# Tuning an antibody Fv against a Flavobacteriaceae lipocalin-like protein

The Fv covered a surface made almost entirely of β-strands on its target, a lipocalin-like protein from Flavobacteriaceae. The site was rich in acidic side chains and included a small hydrophobic patch. All structures and binding outcomes here were computed, not measured.

Target sequence: MKKLLPLFCLFTLLTAFTCENEPLDVGFDLGENNNNNSELIGTWELVDFDVTLVSSSTFGDQSFTSDIAIISTEEDYTLNFTQNTFTTSGNYTYDTQVAVNGDTVSTDAYSMESVNGNGTYSTVNHVMTVDGSFFDFEFEGMDQSALQGEQTVTFSISNDGQTLTFSQDETTSQTDPATGNVTDNTTTSTSVWIRQ

Starting Fv: VH: EVQLQQSGAELVKPGASVKLSCTASGFTSTGNIIHWVKQRPEKGLEWIGRINIDSGNTKYDPKFQDKATITADTSSNTAYLQLSSLTSEDTAVYYCAGREFPGLGYWGQGTTLTVSS VL: DIQMTQSPASLSASVGETVTITCRASGNIFNRLAWYQQKQGKSPQLLVYNTNNLADGVPSRFSGSGSGTQYSLKINSLQPEDFGSYYCQHKLRGIRTFGGGTKLEIK

Predicted structure:
């Protein structure tokens, strides 16, 4: 049996206010799954990760593109979820490749050992909001200040509950108000984990 | 030029121990990882384990946990494979290998170990 | 613990033929499979990583494919230098495992 919202609650929702005495329409509750994290709880072992950072800038009629690829090479690393927190522990290595306008200008290799990470998380549907980081990335040319704050990531768990995949595909755009120059930054990432 | 140079052939008696070496040159990146691989005559390849030369961190295939000890000397950029309580089953060629992206793209020339009474 | 079954164990073929070598895993290895070639008396050499990426300098007549538990190496138009042994290898949980190998001989 559907219930109609009181007129006051409906008006309040349009003005960003909620009614305490009437639940939301059950039809609007579909597709939200906040804090139902039981499938995530436990320990996961890293299979690999792959990150691409693309920065494109325009300066009048000219354009410049830089690409940073980050690919894991050796993995011995775990991620543990509780209801609302996570921890990470272990070791991993990764390679970086930096290209400018399609030309590789540097390659490097990094080893991260005895990593211990932690933070909090929440979920809505297949989107996770993370306050903290699953990985430490340290390499030349990366602006660490751009990685501060909460991050969002899409996740999926396989039907048998044994494989967890995180992915991102985000683009941000900034325009210099003085010159009108535009910089687009695209992050594409994937990490694959298996249940311990 | 990345190169892995291995120590020479060894002839040892059953029950003894042996220490094989692999010296890396031409690697300019931090976190050098050296792998050890066994190949018995007319047999396949078996991964033994690996070491980070800089930190000494190791990982082993459980089948080799009680047979093999992998160590390193950071100052000489050298990894070592020590094999204990040798038997005829330890007669093999032993390779060291270095990674190239997610694969093992750099290989030493191999060290022949013969365990014979 | 993932077991790798490589087949065939040996294969005879003529120059110019096309051959396929297969590797079956006992569980999902997430496309983390490499192929190695070992010529007689030489060290192994990487051919393919992550299922279908050719290593530098590997001729395009080599190709890898597969997903889940089933993987293949295909060699088109065999050349005299292609004869030798071939090994698949997966990496999971920090451990590397080789298949049993395939010896490719001139018919």
């Amino acid at each position: 049996m559907k219930k109609l919202l009181p007129l006051f609650c409906l008006f309040t929702l349009l003005t960003a206010f909620t009614c305490e005495n009437e639940p939301l329409d059950v039809g609007f509750d579909l597709g939200e799954n906040n804090n139902n994290n039981s499938e995530l709880i436990g320990t996961w072992e890293l299979v690999d990760f792959d990150v691409t950072l693309v920065s494109s800038s325009t300066f009048g009629d000219q354009s410049f593109t830089s690409d940073i690829a980050i690919i894991s090479t050796e993995e011995d690393y775990t991620l543990n979820f509780t209801q609302n927190t996570f921890t990470t522990s272990g070791n991993y290595t990764y390679d970086t490749q930096v290209a400018v306008n399609g030309d590789t200008v540097s390659t490097d290799a990094y080893s991260m050992e005895s990593v211990n990470g932690n933070g909090t998380y929440s979920t809505v549907n297949h989107v996770m909001t993370v306050d903290g980081s699953f990985f430490d990335f340290e390499f030349e040319g990366m602006d660490q200040s751009a990685l501060q704050g909460e991050q969002t990531v899409t996740f999926s768990i396989s039907n048998d509950g044994q494989t967890l995949t995180f992915s991102q595909d985000e683009t941000t755009s900034q325009t210099d108000p003085a010159t009108g120059n535009v910089t687009d930054n695209t992050t594409t990432s994937t990490s694959v984990w298996i249940r311990q | 030029e990345v190169q892995l140079q291995q120590s020479g052939a060894e002839l040892v008696k059953p029950g003894a121990s042996v220490k094989l070496s692999c010296t890396a040159s031409g690697f300019t990146s931090t976190g050098n990882i050296i792998h050890w691989v066994k190949q018995r005559p007319e047999k396949g390849l078996e991964w033994i384990g690996r070491i980070n030369i800089d930190s000494g961190n190791t990982k082993y295939d459980p089948k080799f946990q009680d047979k093999a000890t992998i160590t390193a000397d950071t100052s000489s950029n050298t990894a070592y494979l020590q094999l204990s309580s040798l038997t005829s089953e330890d007669t093999a060629v032993y390779y060291c290998a270095g990674r190239e992206f997610p694969g093992l793209g750099y290989w030493g020339q191999g060290t022949t170990l013969t365990v014979s009474s | 613990d993932i077991q790798m079954t490589q087949s065939p164990a040996s294969l005879s073929a003529s120059v110019g033929e096309t051959v396929t070598i297969t590797c079956r895993a006992s569980g999902n290895i997430f496309n983390r499979l490499a192929w190695y070639q070992q010529k007689q008396g030489k060290s192994p050499q990487l051919l393919v990583y992550n299922t279908n990426n050719l290593a530098d300098g590997v001729p395009s007549r080599f190709s890898g494919s597969g997903s889940g538990t089933q993987y293949s190496l295909k060699i088109n138009s065999l050349q005299p230098e292609d004869f030798g042994s071939y090994y698949c290898q997966h990496k999971l949980r920090g451990i590397r495992t080789f298949g049993g190998g395939t010896k490719l001989e001139i018919k």

Numbering runs sequentially along each chain, not by an antibody scheme. Binder residues are marked heavy or light, and all others belong to the target. Each mutant was built on and compared with the working design, the best one so far.

## Mutant 1: light R32T, light G94L

Light R32 formed a salt bridge with D48, and light G94 shared a backbone hydrogen bond with E75. With these substitutions, the predicted interaction was disfavoured.

Light T32 only grazed V47, while light L94 lay against E74, E75 and D76 without the backbone bond. Losing both polar links probably outweighed the added packing, and the starting Fv remained the working design.

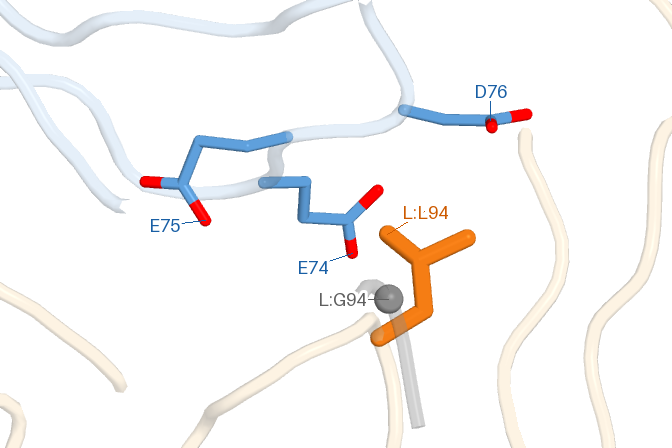
Light G94L beside E74, E75 and D76, with the old side chain gray, the new one orange and target residues blue. These views use one predicted model apiece and draw its polar contacts as dashes; the discussion ignores those that don't recur across predictions.

## Mutant 2: heavy S29T, heavy S55E

Heavy S29 brushed D108 and A109, and heavy S55 hydrogen-bonded to E113. Modelled binding was severely impaired, and the pair was dropped.

The pose shifted, with heavy T29 against S106 and heavy E55 lacking a stable partner. Heavy N52 and heavy N57 also lost contacts with E113, suggesting repulsion between the two glutamates.

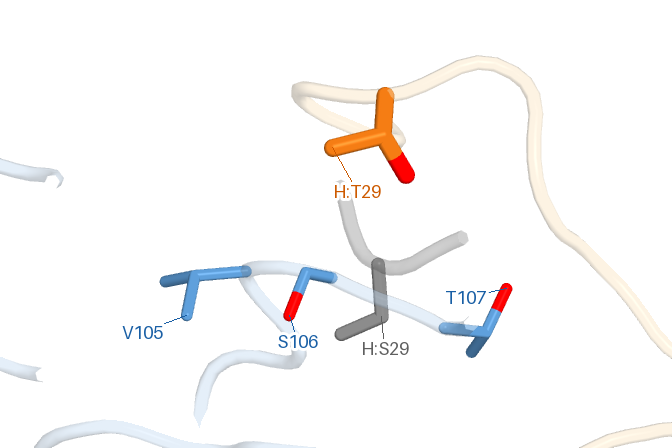
Heavy S29T near V105, S106 and T107, with the old binder overlaid on the new pose.

## Mutant 3: heavy N57R, light R93S

Heavy N57 rested against E113. Light R93 paired with E45, lay on I194 and hydrogen-bonded to the R195 backbone. This mutant showed a large loss in predicted affinity and was discarded.

Heavy R57 gained a salt bridge to E113, but the heavy S55 bond to that glutamate disappeared. Light S93 merely skimmed L46 and E75, probably lacking the reach and charge to replace arginine.

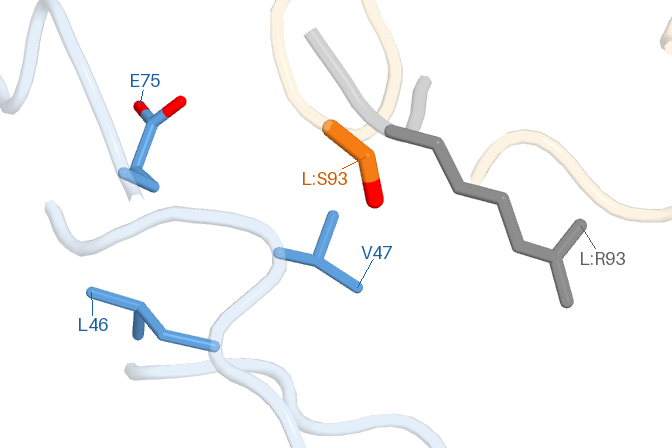
Light R93S near L46, V47 and E75, with the old binder overlaid on the new pose.

## Mutant 4: heavy S55Y, heavy N57Y

Both original residues met E113, the serine through a hydrogen bond. With two tyrosines, the computed interaction was strongly disfavoured, and neither was kept.

Both rings contacted E113, and heavy Y57 hydrogen-bonded to N91. However, E113 lost its hydrogen bonds from heavy positions 52 and 55, and aromatic packing was probably poor compensation for a carboxylate.

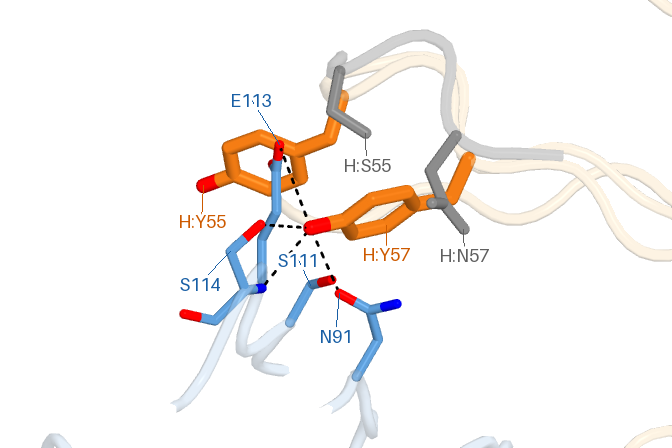
Heavy S55Y and heavy N57Y with N91, S111, E113 and S114.

## Mutant 5: heavy S55N, light F30W

Heavy S55 bonded to E113, while light F30 sat on V47, T163, V192 and I194. Predicted binding was badly impaired, so the working design stood.

The complex could not be modelled reliably, leaving no contacts to explain the result. Tryptophan may have been too bulky for the patch, but either substitution could have been responsible.

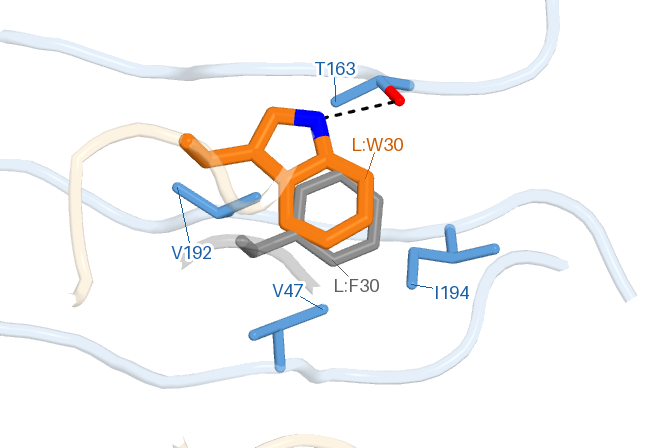
Light F30W with V47, T163, V192 and I194.

## Mutant 6: light R93K, light R96D

Light R93 and light R96 formed salt bridges with E45 and E74, respectively. The mutant lost predicted affinity and was set aside.

Light K93 retained the E45 bridge and I194 packing, whereas light D96 made no lasting contact. The charge reversal was the likelier cause, even though heavy R99 picked up a bridge to E74.

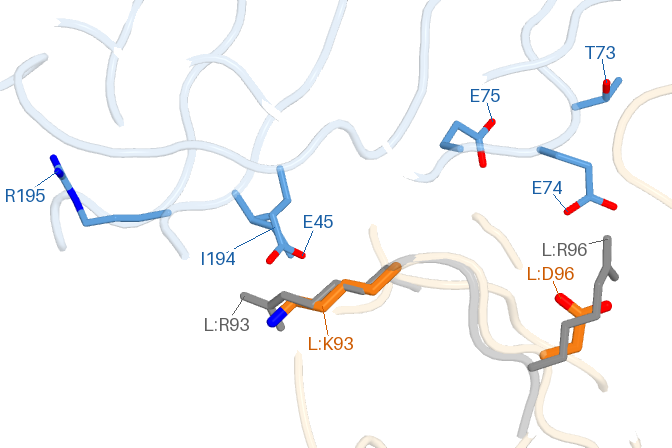
Light R93K and light R96D with E45, T73, E74, E75, I194 and R195.

## Mutant 7: heavy G31A, heavy P102T

Heavy G31 had only marginal contact with S111, as did heavy P102 with T73. Under these substitutions, the modelled interaction was favoured, and both entered the working design.

Heavy A31 grazed A109 and Y110, and heavy T102 grazed S72 and T73. Heavy R99 traded its T73 hydrogen bond for packing against E74. These small changes did not explain the gain, though replacing glycine and proline may have altered loop conformation.

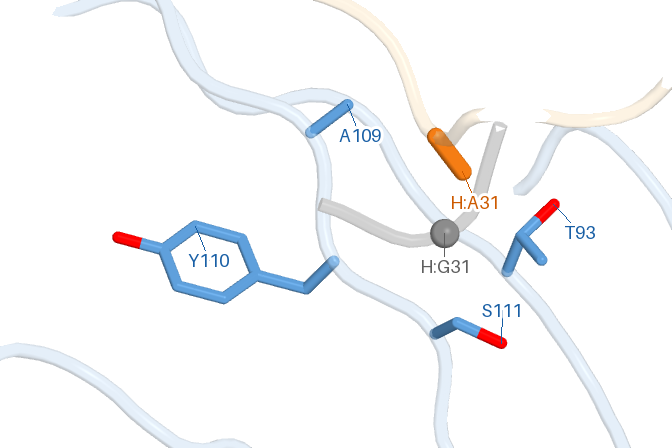
Heavy G31A near T93, A109, Y110 and S111.

## Mutant 8: heavy F101G, light K91D

Heavy F101 scarcely reached T73 and D95. Light K91 bridged to E75 and hydrogen-bonded to the T73 backbone. Predicted binding improved, and both substitutions were carried forward.

Neither new residue made much contact. Instead, heavy R50 paired with E74, heavy T102 settled against T73, and light R32 exchanged its D48 bridge for a bond to the V47 backbone. The benefit may have come from neighbours repositioning, and neither substitution could be credited alone.

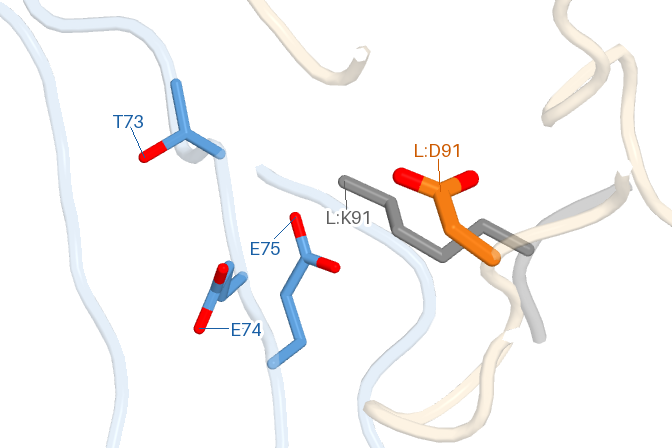
Light K91D beside T73, E74 and E75.

## Mutant 9: light L92T, light G94T

Light L92 leaned on V47, and light G94 bonded to the E75 backbone. The result was a loss in computed affinity, and the pair was dropped.

Light T94 still bonded to that backbone and added contact with D76, but light T92 only brushed I194. Reduced hydrophobic cover over V47 was a plausible cause.

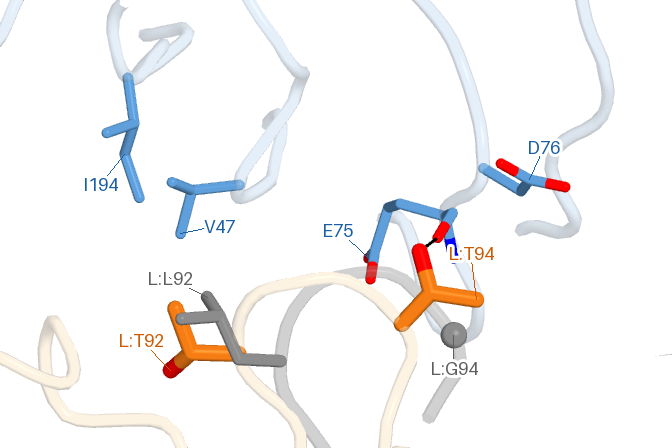
Light L92T and light G94T with V47, E75, D76 and I194.

## Mutant 10: heavy N52V, light D91E

Heavy N52 hydrogen-bonded to S111 and E113, while light D91 hardly met T73. In this mutant, the predicted interaction was heavily disfavoured, leaving the working design unchanged.

No trustworthy pose emerged, so the cause remained uncertain. A valine side chain cannot form hydrogen bonds, and the longer glutamate might have brought its charge closer to E75.

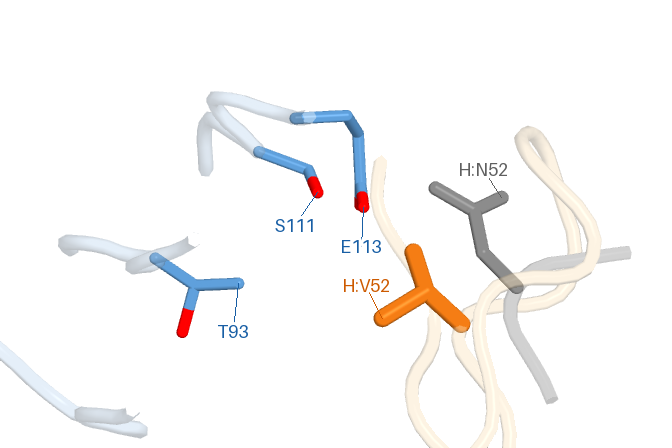
Heavy N52V with T93, S111 and E113.

## Mutant 11: heavy N57F, light R93Y

Heavy N57 touched E113, and light R93 engaged E45 and I194. Binding was predicted to be impaired, and neither substitution was retained.

Heavy F57 lay against N91 and E113. Light Y93 still touched E45 but gave up the salt bridge and I194, while light F30 and light L92 each lost packing. Erosion of this light-chain cluster probably contributed.

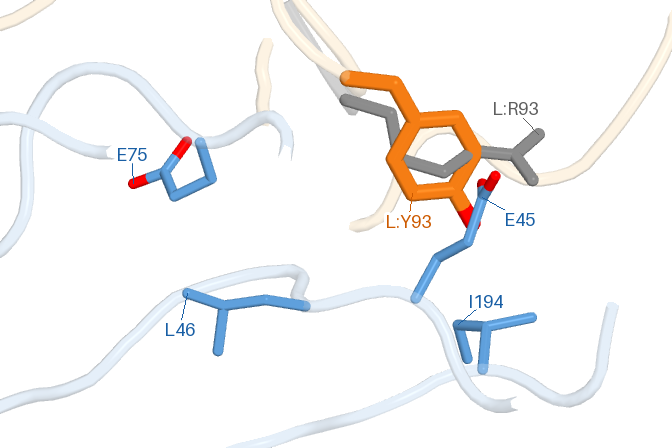
Light R93Y near E45, L46, E75 and I194.

## Mutant 12: heavy S29R, heavy I33K

Heavy S29 skimmed D108 and A109, and heavy I33 sat loosely by E74, T93 and S111. The mutant showed essentially no change in predicted affinity and was not adopted.

Heavy R29 bonded to the T107 backbone, and heavy K33 bridged to E74 and bonded to T93. The cost of desolvating new charges, plus a lost bond between heavy N52 and S111, may have cancelled these gains.

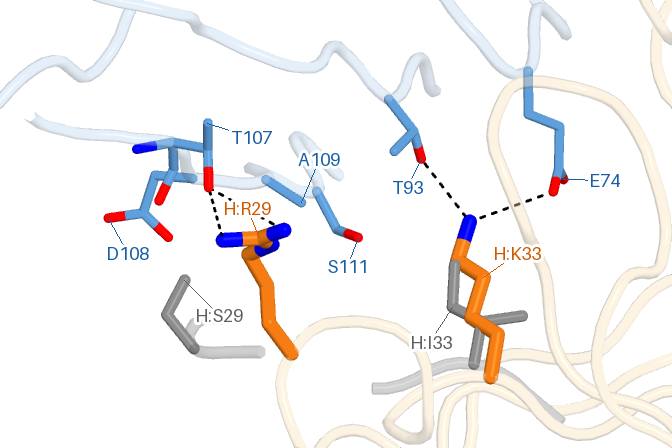
Heavy S29R and heavy I33K with E74, T93, T107, D108, A109 and S111.

## Mutant 13: heavy I33L, heavy N52L

Heavy I33 made glancing contact with E74, T93 and S111, whereas heavy N52 bonded to S111 and E113. With two leucines, the modelled interaction was disfavoured, and the working design stood.

Heavy L33 rested on E74 and heavy L52 on E113. Both asparagine hydrogen bonds were gone, which likely cost more than the packing returned.

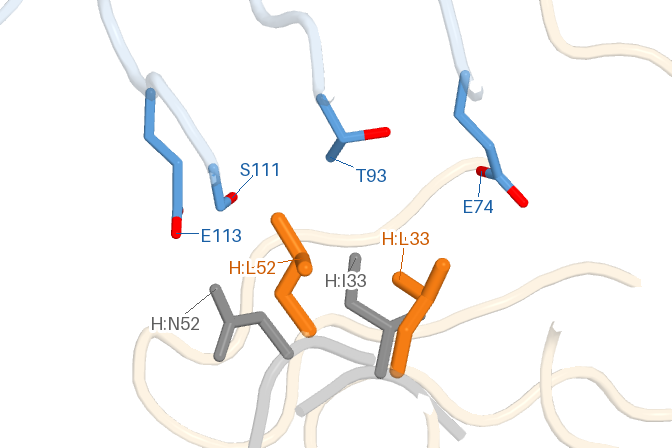
Heavy I33L and heavy N52L with E74, T93, S111 and E113.

## Mutant 14: heavy S29N, light G94L

Heavy S29 lay at the fringe near D108 and A109, and light G94 held its backbone bond to E75. Predicted binding was roughly preserved, and the pair was not taken forward.

Heavy N29 stayed peripheral. Light L94 contacted E74 and D76 and, unlike in mutant 1, kept the backbone bond. The earlier loss may therefore have reflected light R32T or the different background.

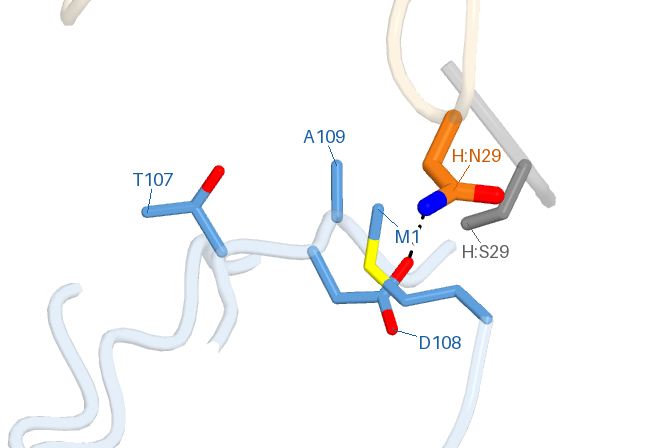
Heavy S29N with M1, T107, D108 and A109.

## The final design

The best design was mutant 8, carrying heavy G31A, heavy F101G, heavy P102T and light K91D. Its predicted binding was far better than that of the starting Fv, and its interface was modelled with confidence.

Final Fv: VH: EVQLQQSGAELVKPGASVKLSCTASGFTSTANIIHWVKQRPEKGLEWIGRINIDSGNTKYDPKFQDKATITADTSSNTAYLQLSSLTSEDTAVYYCAGREGTGLGYWGQGTTLTVSS VL: DIQMTQSPASLSASVGETVTITCRASGNIFNRLAWYQQKQGKSPQLLVYNTNNLADGVPSRFSGSGSGTQYSLKINSLQPEDFGSYYCQHDLRGIRTFGGGTKLEIK

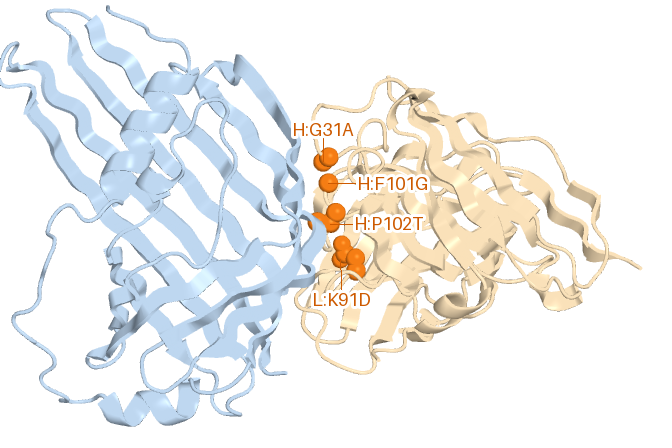
The final complex, with the target pale blue, the binder pale orange and side chains that differ from the start as orange spheres.

## What this target wants

The predictions favoured positive partners for the acidic strands: light R93 for E45, heavy R50 and light R96 for E74, light R32 for E75 in the final model, heavy K59 for D76 and heavy R99 for D95. Around S111 and E113, they favoured compact polar residues, namely heavy N52, heavy S55 and heavy N57. The V47, V192 and I194 patch suited hydrophobic cover from light F30 and light L92, with the backbone of light position 94 bonded to E75 nearby.

Because substitutions came in pairs, individual effects remained inferences. The predictions argued against acidic or hydrophobic replacements facing E113, disturbing the hydrophobic cover, and removing the positive charge at light positions 32, 93 or 96. Yet extra positive charge was not automatically useful, and one improved mutant gave up light K91. Both predicted gains included changes to weakly contacting CDR-H3 residues, making such positions reasonable places to explore while preserving the main contacts.